# Substitutions in an antibody Fv against biotin carboxyl carrier protein

The binder covered a patch of strands and loops on an alphaproteobacterial biotin carboxyl carrier protein of acetyl-CoA carboxylase, where acidic side chains lay among threonines, valines, prolines and a phenylalanine. All structures and outcomes here were computed, and none was checked by experiment.

Target sequence: MADTPPIDEAAIRTIAALLHETDLSEIEIVHGETKLRVARHVSPTPVTVAPPPVASAAPATAAPTGPAKAPEGAVLSPMVGTAYRAPEPGSRPFVDVGETVRVGQVVMIVEAMKTMNQIIAERAGTVTDIFVEDGQPVEYGEPLLAIA

Starting Fv: VH: QVQLTESGPGLVAPSQSLSITCTVSGFSLTDYAVHWVRQPPGKGLEWLVVIFGNGITEYNSALKSRLSISKDNSKSQVFLKMNSLQTDDTAMYYCARLTYSNYWGQGTTLTVSS VL: DIELTQSPATLSVTPGDSVSLSCRASQSIYRPLHWYQQKSHESPRLLIKYATRLVSGIPSRFSGSGSGTDFTLSINSVETEDFGMYFCQQSYGKPWTFGGGTKLEIK

In silico complex, binder last:
Amino acid sequence: MADTPPIDEAAIRTIAALLHETDLSEIEIVHGETKLRVARHVSPTPVTVAPPPVASAAPATAAPTGPAKAPEGAVLSPMVGTAYRAPEPGSRPFVDVGETVRVGQVVMIVEAMKTMNQIIAERAGTVTDIFVEDGQPVEYGEPLLAIA
Amino acid sequence: QVQLTESGPGLVAPSQSLSITCTVSGFSLTDYAVHWVRQPPGKGLEWLVVIFGNGITEYNSALKSRLSISKDNSKSQVFLKMNSLQTDDTAMYYCARLTYSNYWGQGTTLTVSS
Amino acid sequence: DIELTQSPATLSVTPGDSVSLSCRASQSIYRPLHWYQQKSHESPRLLIKYATRLVSGIPSRFSGSGSGTDFTLSINSVETEDFGMYFCQQSYGKPWTFGGGTKLEIK
């Protein structure tokens, strides 16, 4: 094994401070064959974020205003992705039309960038409509289902 | 297997009321929503109303003042009532399960005429 | 109410031809748009659900495309059994509505 240089603790502390100051999650410095990687865990508050602009999958829709109204009680997709009605192919869907759901119940998944995002019912009630099929591409703000 | 069958009066005078029954088999009315759709002769389809398994209903707002839907889960029957019939209510009336699983009855013809 | 406009009203073709039927929504509805076939004296038959999903048991010559406001039903190599009426239907907003239909007839 090649000799490793001594750990520069001051450099590590400086990088850690810099991570904190810049709100970066990771800094990696490569010097010759030596790599120094300092990372911190960032736990972002779970929020619904606006997706990037509708990408080159841009809808051919020239809709004048987008949907004029979301359907009453709609649960909207928080991001661009692929909607799945079940936790895995061939399994039972999380919910069907006519089922009663509770606050906090998982009702669908939207996969974005290989991350499975659980869609949670924010109100209790009955599922009156499901607007998407399993494996369907969805946009930010697209209705997934309705709870009344 | 899944079947829906409509039965109704056939001929009704104007200003009278319609009562049509949808009898279902092969599934429970507590598990599935049932819709009513009508089709005037030579024309397209008009959605009227849905009743869900738990009894929640949603009506076509244009017709809501004249429509009533109910069901008897134990008899596997759904009932459509329509008041103040006019000649333009003449149509084939269907009951159906829509969207998910799609099953239609054969329909029953209503003629509104003197 | 969400209006669905189908075109053409009538399409006359010879078996073996490929055709496309158009349905346009009066507002964006994303994908809950469904296609039905109805032959004389029969109940409607679902062909395509959610714009693009072929219903089990329907021949693969049927396909659907589109989202938002413009939707297309395509039939590759029309067969004699395909003649009849075709309707689109939206389940985005209540009341649910149907298009006026396209008649596919033999030339």
């Amino acid at each position: 094994m090649a000799d490793t240089p001594p750990i520069d603790e001051a450099a590590i502390r400086t990088i850690a401070a810099l991570l904190h100051e810049t709100d970066l999650s990771e800094i990696e410095i490569v010097h010759g064959e030596t790599k120094l990687r300092v990372a911190r865990h960032v736990s972002p508050t779970p929020v619904t974020v606006a997706p990037p602009p509708v990408a080159s999958a841009a809808p051919a829709t020239a809709a004048p205003t987008g949907p004029a109204k979301a359907p009453e009680g709609a649960v909207l997709s928080p991001m661009v992705g692929t909607a799945y009605r079940a936790p895995e192919p061939g399994s039972r869907p999380f919910v069907d039309v006519g089922e009663t759901v509770r606050v906090g119940q998982v009702v669908m998944i939207v996969e974005a960038m290989k991350t499975m995002n659980q869609i949670i019912a924010e109100r209790a009630g009955t599922v009156t409509d499901i607007f998407v099929e399993d494996g369907q591409p969805v946009e930010y703000g697209e209705p997934l289902l309705a709870i009344a | 297997q899944v079947q829906l069958t409509e039965s109704g009066p056939g001929l009704v005078a104007p200003s009278q009321s319609l009562s049509i029954t949808c009898t279902v088999s092969g599934f429970s009315l507590t598990d599935y929503a049932v819709h009513w759709v009508r089709q005037p002769p030579g024309k397209g389809l008009e959605w009227l109303v849905v009743i869900f398994g738990n009894g929640i209903t949603e009506y076509n707002s244009a017709l809501k003042s004249r429509l009533s839907i109910s069901k008897d889960n134990s008899k596997s029957q759904v009932f459509l009532k329509m008041n103040s019939l006019q000649t333009d209510d003449t149509a084939m009336y269907y009951c159906a399960r829509l969207t998910y699983s799609n099953y239609w009855g054969q329909g029953t013809t209503l003629t509104v005429s003197s | 109410d969400i209006e669905l406009t189908q075109s053409p009203a009538t399409l006359s073709v010879t078996p073996g031809d490929s055709v496309s039927l158009s349905c346009r929504a009066s507002q964006s509805i994303y994908r809950p748009l469904h296609w039905y076939q109805q032959k004389s004296h029969e109940s409607p038959r679902l062909l395509i659900k959610y714009a693009t999903r072929l219903v089990s048991g329907i021949p693969s010559r049927f396909s659907g495309s589109g989202s938002g406001t413009d939707f297309t039903l395509s039939i590759n190599s029309v067969e004699t059994e395909d003649f009849g009426m075709y309707f689109c239907q939206q389940s985005y907003g209540k009341p649910w509505t149907f298009g006026g239909g396209t008649k596919l007839e033999i030339k």

Binder residues are marked VH or VL, and numbering runs sequentially along each chain rather than following an antibody scheme. Each variant was made from and compared with the template, the best design at that point.

## VL Y30D

The VL Y30D variant's affinity was estimated to be far lower than that of the starting design, which remained the template. The CDR-L1 tyrosine had rested against target P67, E142 and P143, whereas the aspartate variant could not be placed reliably. Losing the ring probably removed useful packing, and a negative charge near target E142 may have added repulsion.

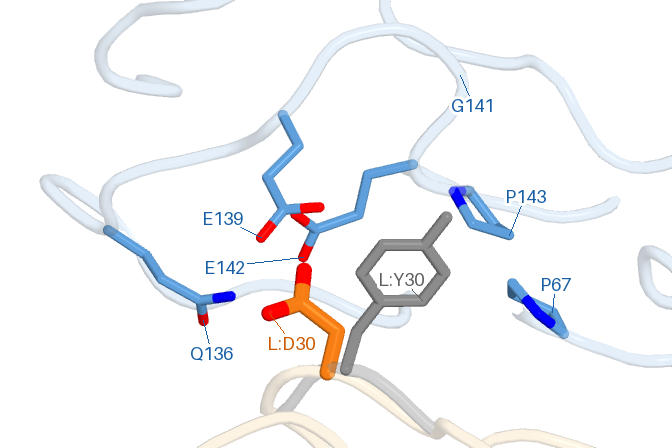
VL Y30D laid onto the earlier pose near target P67, E142 and P143, with the old side chain gray, the new one orange and target residues blue. Dashes in these pictures mark polar contacts in a single prediction; only those that persist from model to model count as bonds in the text.

## VH I56L

Carrying VH I56L, the modelled complex appeared more stable, and this variant became the template. The CDR-H2 isoleucine had only grazed target T126, while leucine settled against it. Moving the side-chain branch farther from the backbone probably improved the fit to this threonine.

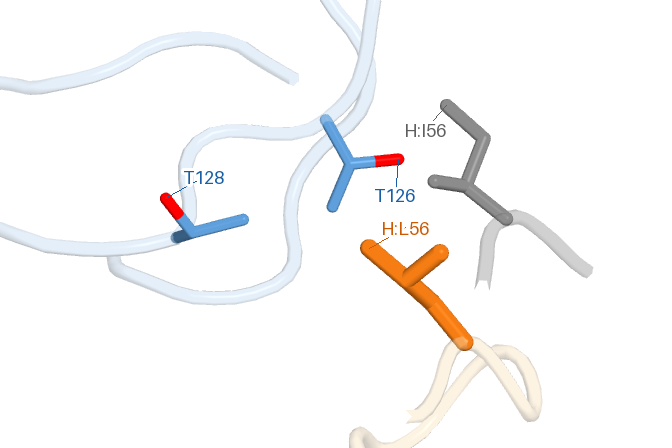
VH I56L beside target T126 and T128.

## VH F52Y

For VH F52Y, predicted binding was weaker than the template's, so phenylalanine stayed. Either ring lay against target V97 and T128, and VH N54 gained packing with target T126. These contacts did not explain the loss, though the added hydroxyl may have been costly to bury.

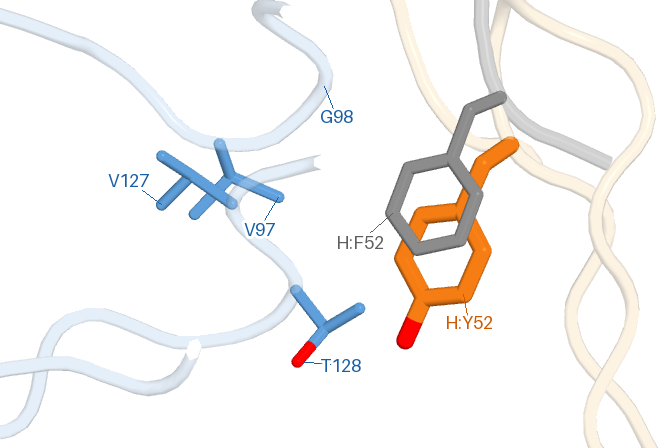
VH F52Y beside target V97, G98, V127 and T128.

## VL R53M

Following VL R53M, the Fv was predicted to bind far more weakly, and the substitution was dropped. Methionine leaned on target E133 as the CDR-L2 arginine had, and VH Y100 also came into contact with that glutamate. A positive charge was removed beside an acidic loop, but the contacts gave no clear reason for so large a decline.

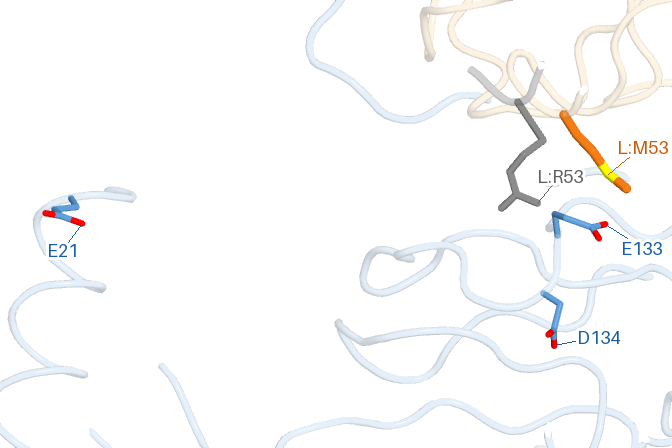
VL R53M with target E21, E133 and D134.

## VL Y92K

The binder with VL Y92K was a far weaker predicted hit than the template and was set aside. The CDR-L3 tyrosine had lain against target P71 and P143 and hydrogen-bonded to the backbone of target K69. With lysine, no dependable binding pose emerged. A flexible, charged chain was probably a poor replacement for a flat ring against prolines.

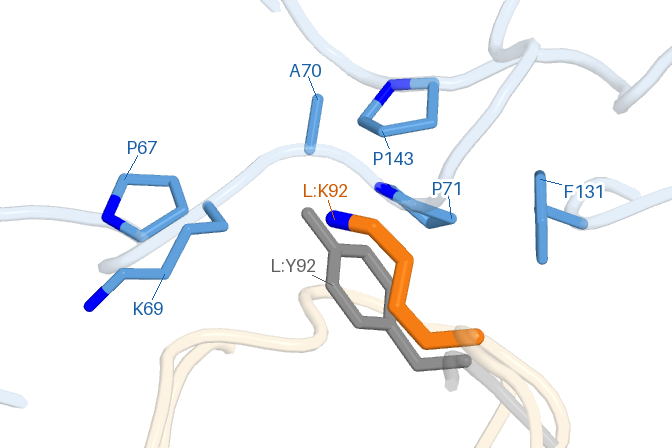
VL Y92K laid onto the earlier pose near target K69, P71 and P143.

## VH Y100F

In this binder, VH Y100F left predicted binding about the same, and the template stood. The CDR-H3 tyrosine had contacted target R85, while phenylalanine reached target I130 and E133 as well. The wider contact brought no evident benefit, and the hydroxyl seemed dispensable in this template.

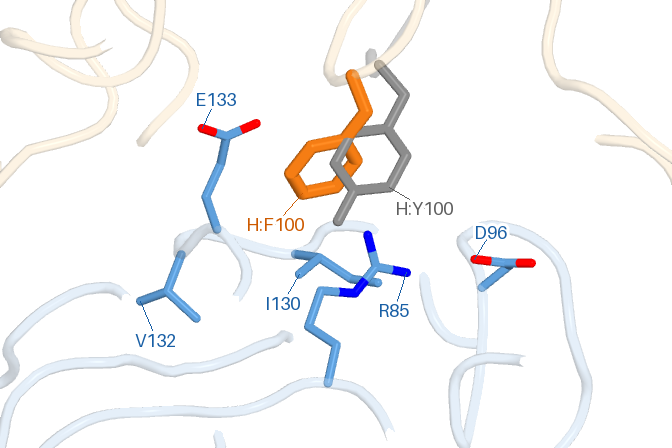
VH Y100F among target R85, D96, I130 and E133.

## VH N102Y

The VH N102Y variant's affinity was estimated to be higher than the template's, and it was carried forward. Neither residue at this CDR-H3 position made lasting contact with the target. However, nearby VH Y100 gained a hydrogen bond and packing with target D96, suggesting an indirect effect on how the loop sat.

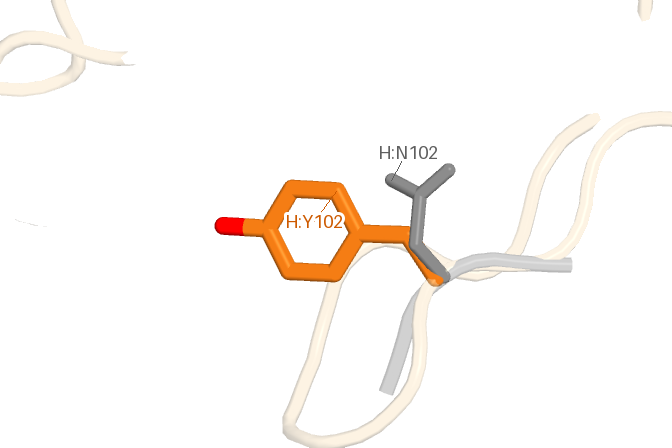
VH N102Y, with no target residue near enough to be drawn.

## VL Y92F

Carrying VL Y92F, the modelled complex appeared about as stable as the template, which was retained. Phenylalanine stayed against target P71 and P143, although the hydrogen bond to the target K69 backbone disappeared and the pose moved. Taken with the lysine variant, this suggested that the ring mattered more than its hydroxyl.

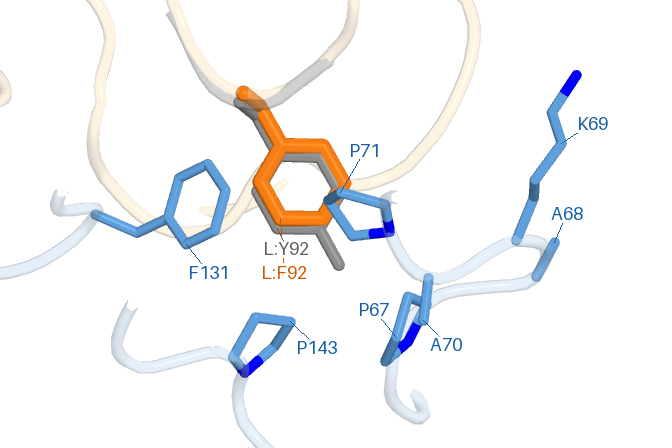
VL Y92F beside target K69, P71 and P143.

## VH Y100K and VH S101G

For VH Y100K with VH S101G, computed binding was stronger, and the pair entered the template. Lysine kept the tyrosine's packing against target D96 and replaced its hydrogen bond with a salt bridge. VH position 101 made no persistent target contact as serine or glycine. Charge pairing and a more pliable loop could each have helped, but neither substitution was tested alone.

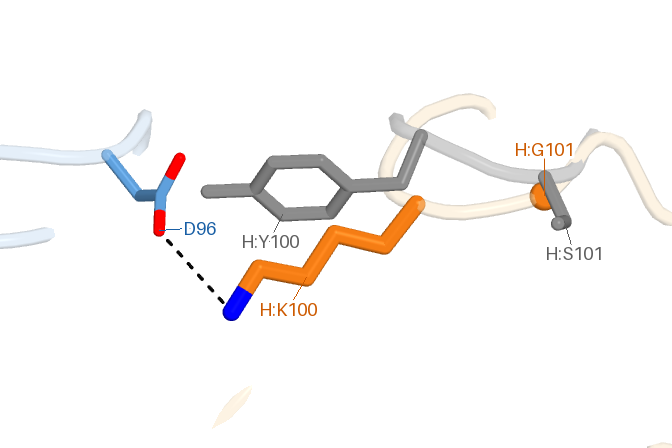
VH Y100K and VH S101G near target D96, with the old binder laid onto the new pose.

## VH F52Y and VH E58Q

Following VH F52Y and VH E58Q, the Fv was expected to bind about as strongly as before, and neither was kept. Tyrosine preserved the contacts with target V97 and T128 and added a hydrogen bond to the latter's backbone. Glutamine still met target T128 but removed a negative charge close to target D129. That relief may have offset the cost seen earlier for tyrosine, although the template had changed in between.

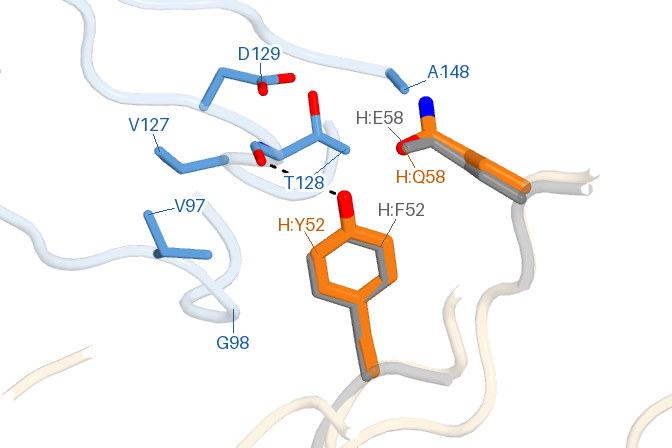
VH F52Y and VH E58Q beside target V97, T128 and D129.

## VH K100N and VL Y30R

The binder with VH K100N and VL Y30R was a far weaker predicted hit, leaving the template unchanged. Asparagine exchanged the lysine's salt bridge and packing with target D96 for a hydrogen bond. The VL tyrosine had covered target E139, E142 and P143; arginine formed salt bridges with those glutamates and still touched the proline, but the pose shifted. Either substitution could have contributed to the loss.

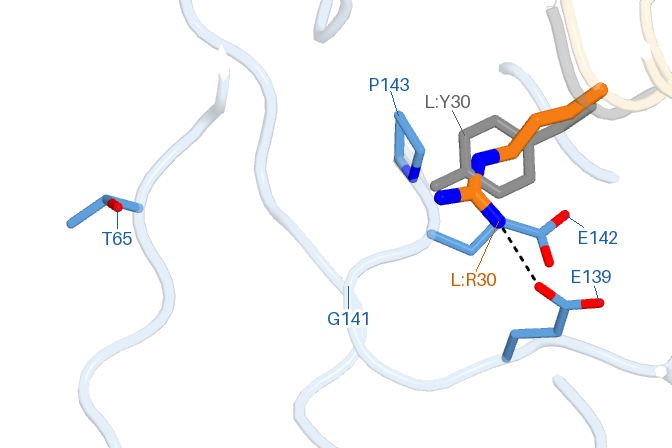
VL Y30R beside target E139, E142 and P143.

## VH L56S and VL S91E

In this binder, VH L56S with VL S91E reduced predicted binding, and both were discarded. Serine traded the leucine's packing against target T126 for a hydrogen bond. VL position 91 only brushed target D129 and F131 before and after. Elsewhere, VH F52 gained contact with target G98, and VL Y92 lost its hydrogen bond to the target K69 backbone. Lost nonpolar contact or added negative charge near target D129 could have been responsible.

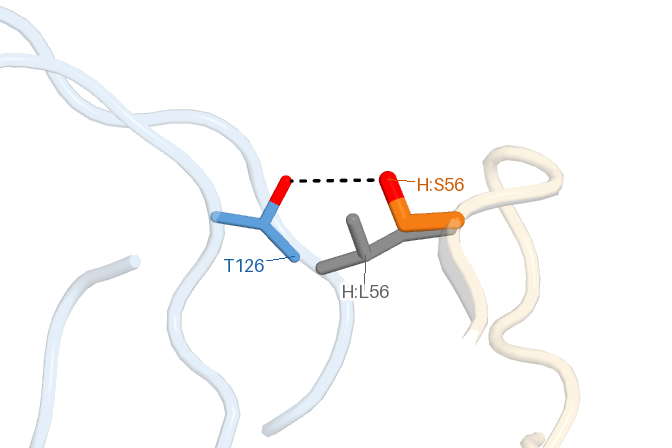
VH L56S beside target T126, with the old binder laid onto the new pose.

## VH Y102N

The VH Y102N variant's affinity was estimated to be close to the template's, so tyrosine stayed. Again, neither residue engaged the target steadily. Since this reversed an earlier gain at no clear cost, the tyrosine's benefit may have depended on the loop as it was before VH Y100K and S101G.

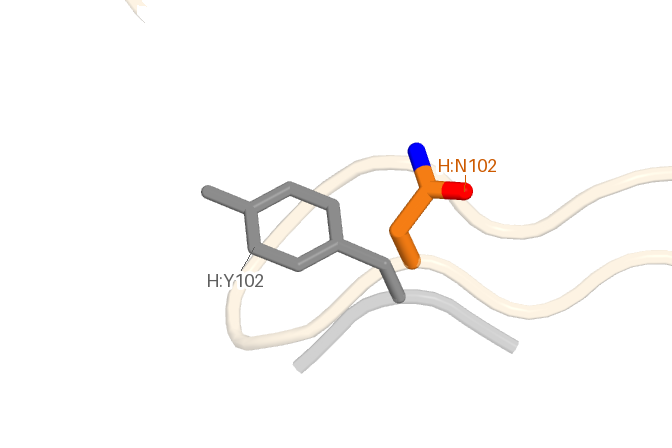
VH Y102N, with no target residue near enough to be drawn.

## VL Y30R

Carrying VL Y30R alone, the modelled complex appeared far less stable than the template, and tyrosine was retained. Arginine again paired with target E139 and E142 and touched target P143, but the pose moved and VL Y92 lost its hydrogen bond to the target K69 backbone. With both aspartate and arginine faring badly, the site seemed to depend on the ring's shape more than on complementary charge.

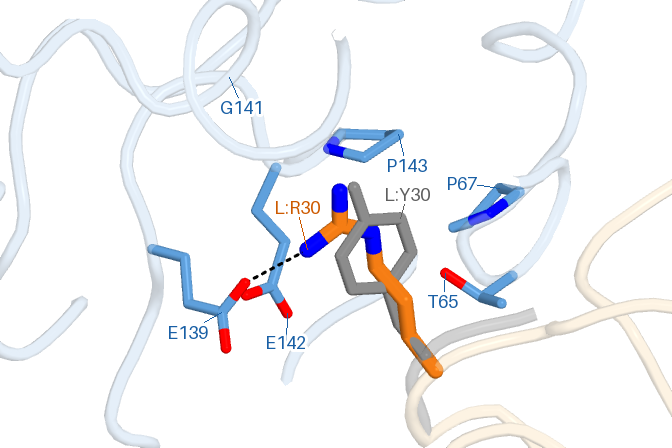
VL Y30R among target P67, E139, E142 and P143.

## VL R53G

For VL R53G, predicted binding was on par with the template's, and the substitution was not adopted. In this template, arginine had lain against target E133, formed a salt bridge with it and hydrogen-bonded to the target D134 backbone. Glycine scarcely reached the glutamate. Those interactions therefore seemed dispensable, making lost charge alone an unlikely explanation for the methionine result.

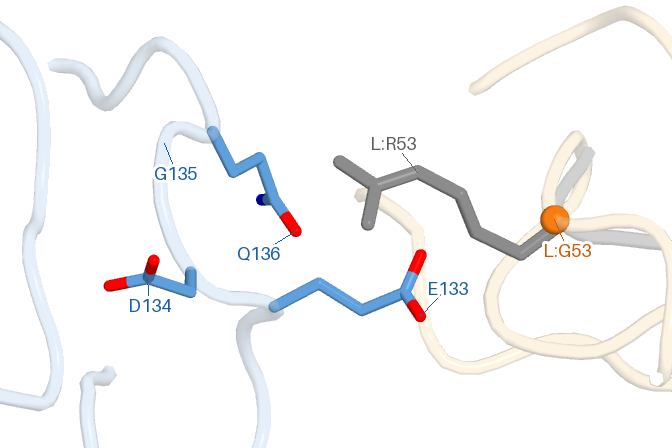
VL R53G beside target E133 and D134.

## VL R31T

Following VL R31T, the Fv was predicted to bind about as strongly as before, and the template was kept. The CDR-L1 arginine had stretched along target Q136 and P137, whereas threonine hydrogen-bonded to the glutamine. A short polar contact apparently served about as well as the longer chain's packing.

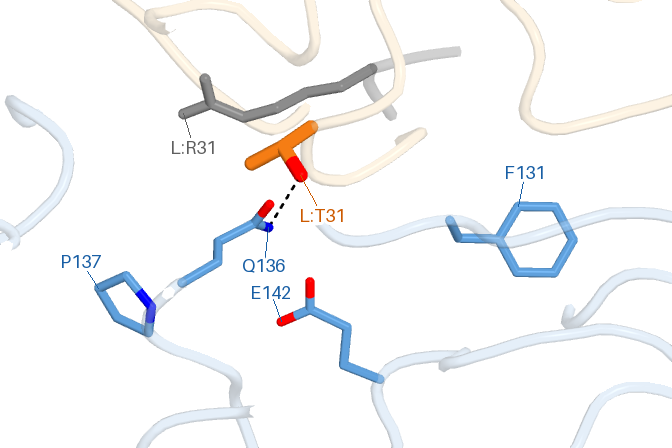
VL R31T beside target Q136 and P137.

## VH I56L, Y100K, S101G and N102Y together

The best design carried these four VH substitutions and an unchanged VL. It was predicted to bind far better than the starting Fv, with a confidently modelled interface.

Final Fv: VH: QVQLTESGPGLVAPSQSLSITCTVSGFSLTDYAVHWVRQPPGKGLEWLVVIFGNGLTEYNSALKSRLSISKDNSKSQVFLKMNSLQTDDTAMYYCARLTKGYYWGQGTTLTVSS VL: DIELTQSPATLSVTPGDSVSLSCRASQSIYRPLHWYQQKSHESPRLLIKYATRLVSGIPSRFSGSGSGTDFTLSINSVETEDFGMYFCQQSYGKPWTFGGGTKLEIK

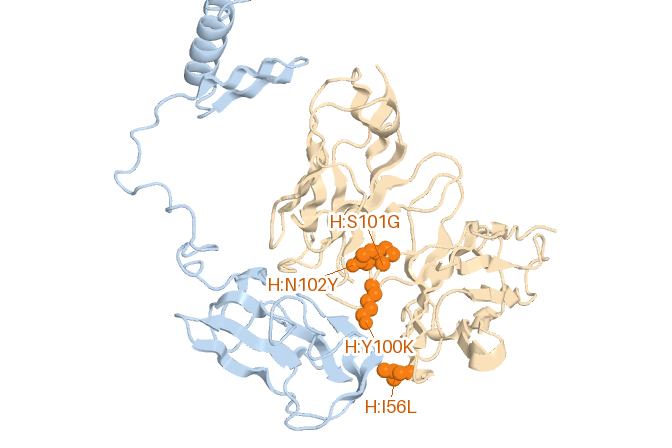
The whole final complex, with the target pale blue, the binder pale orange and side chains that differ from the start as orange spheres.

## What the target wanted from a binder

The predictions favored aromatic rings against the target's proline-bearing loops: tyrosine at VL 30, and tyrosine or phenylalanine at VL 92. On the strands, they favored leucine at VH 56 against target T126 and phenylalanine at VH 52 against target V97 and T128. In CDR-H3, they preferred VH K100 facing target D96, in combination with VH G101, while VH Y102 helped clearly only in the earlier loop.

VL P32, K49, Y50 and K94 covered target D129 through E133, with the lysines forming salt bridges, but their importance went untested. VL 31 tolerated threonine, and VL 53 tolerated glycine.

The predictions argued against aspartate or arginine at VL 30, lysine at VL 92, methionine at VL 53, VH F52Y alone, and VH L56S combined with VL S91E. Although this surface was acidic, they did not favor trading the rings at VL 30 and VL 92 for positive charge, even where new salt bridges formed.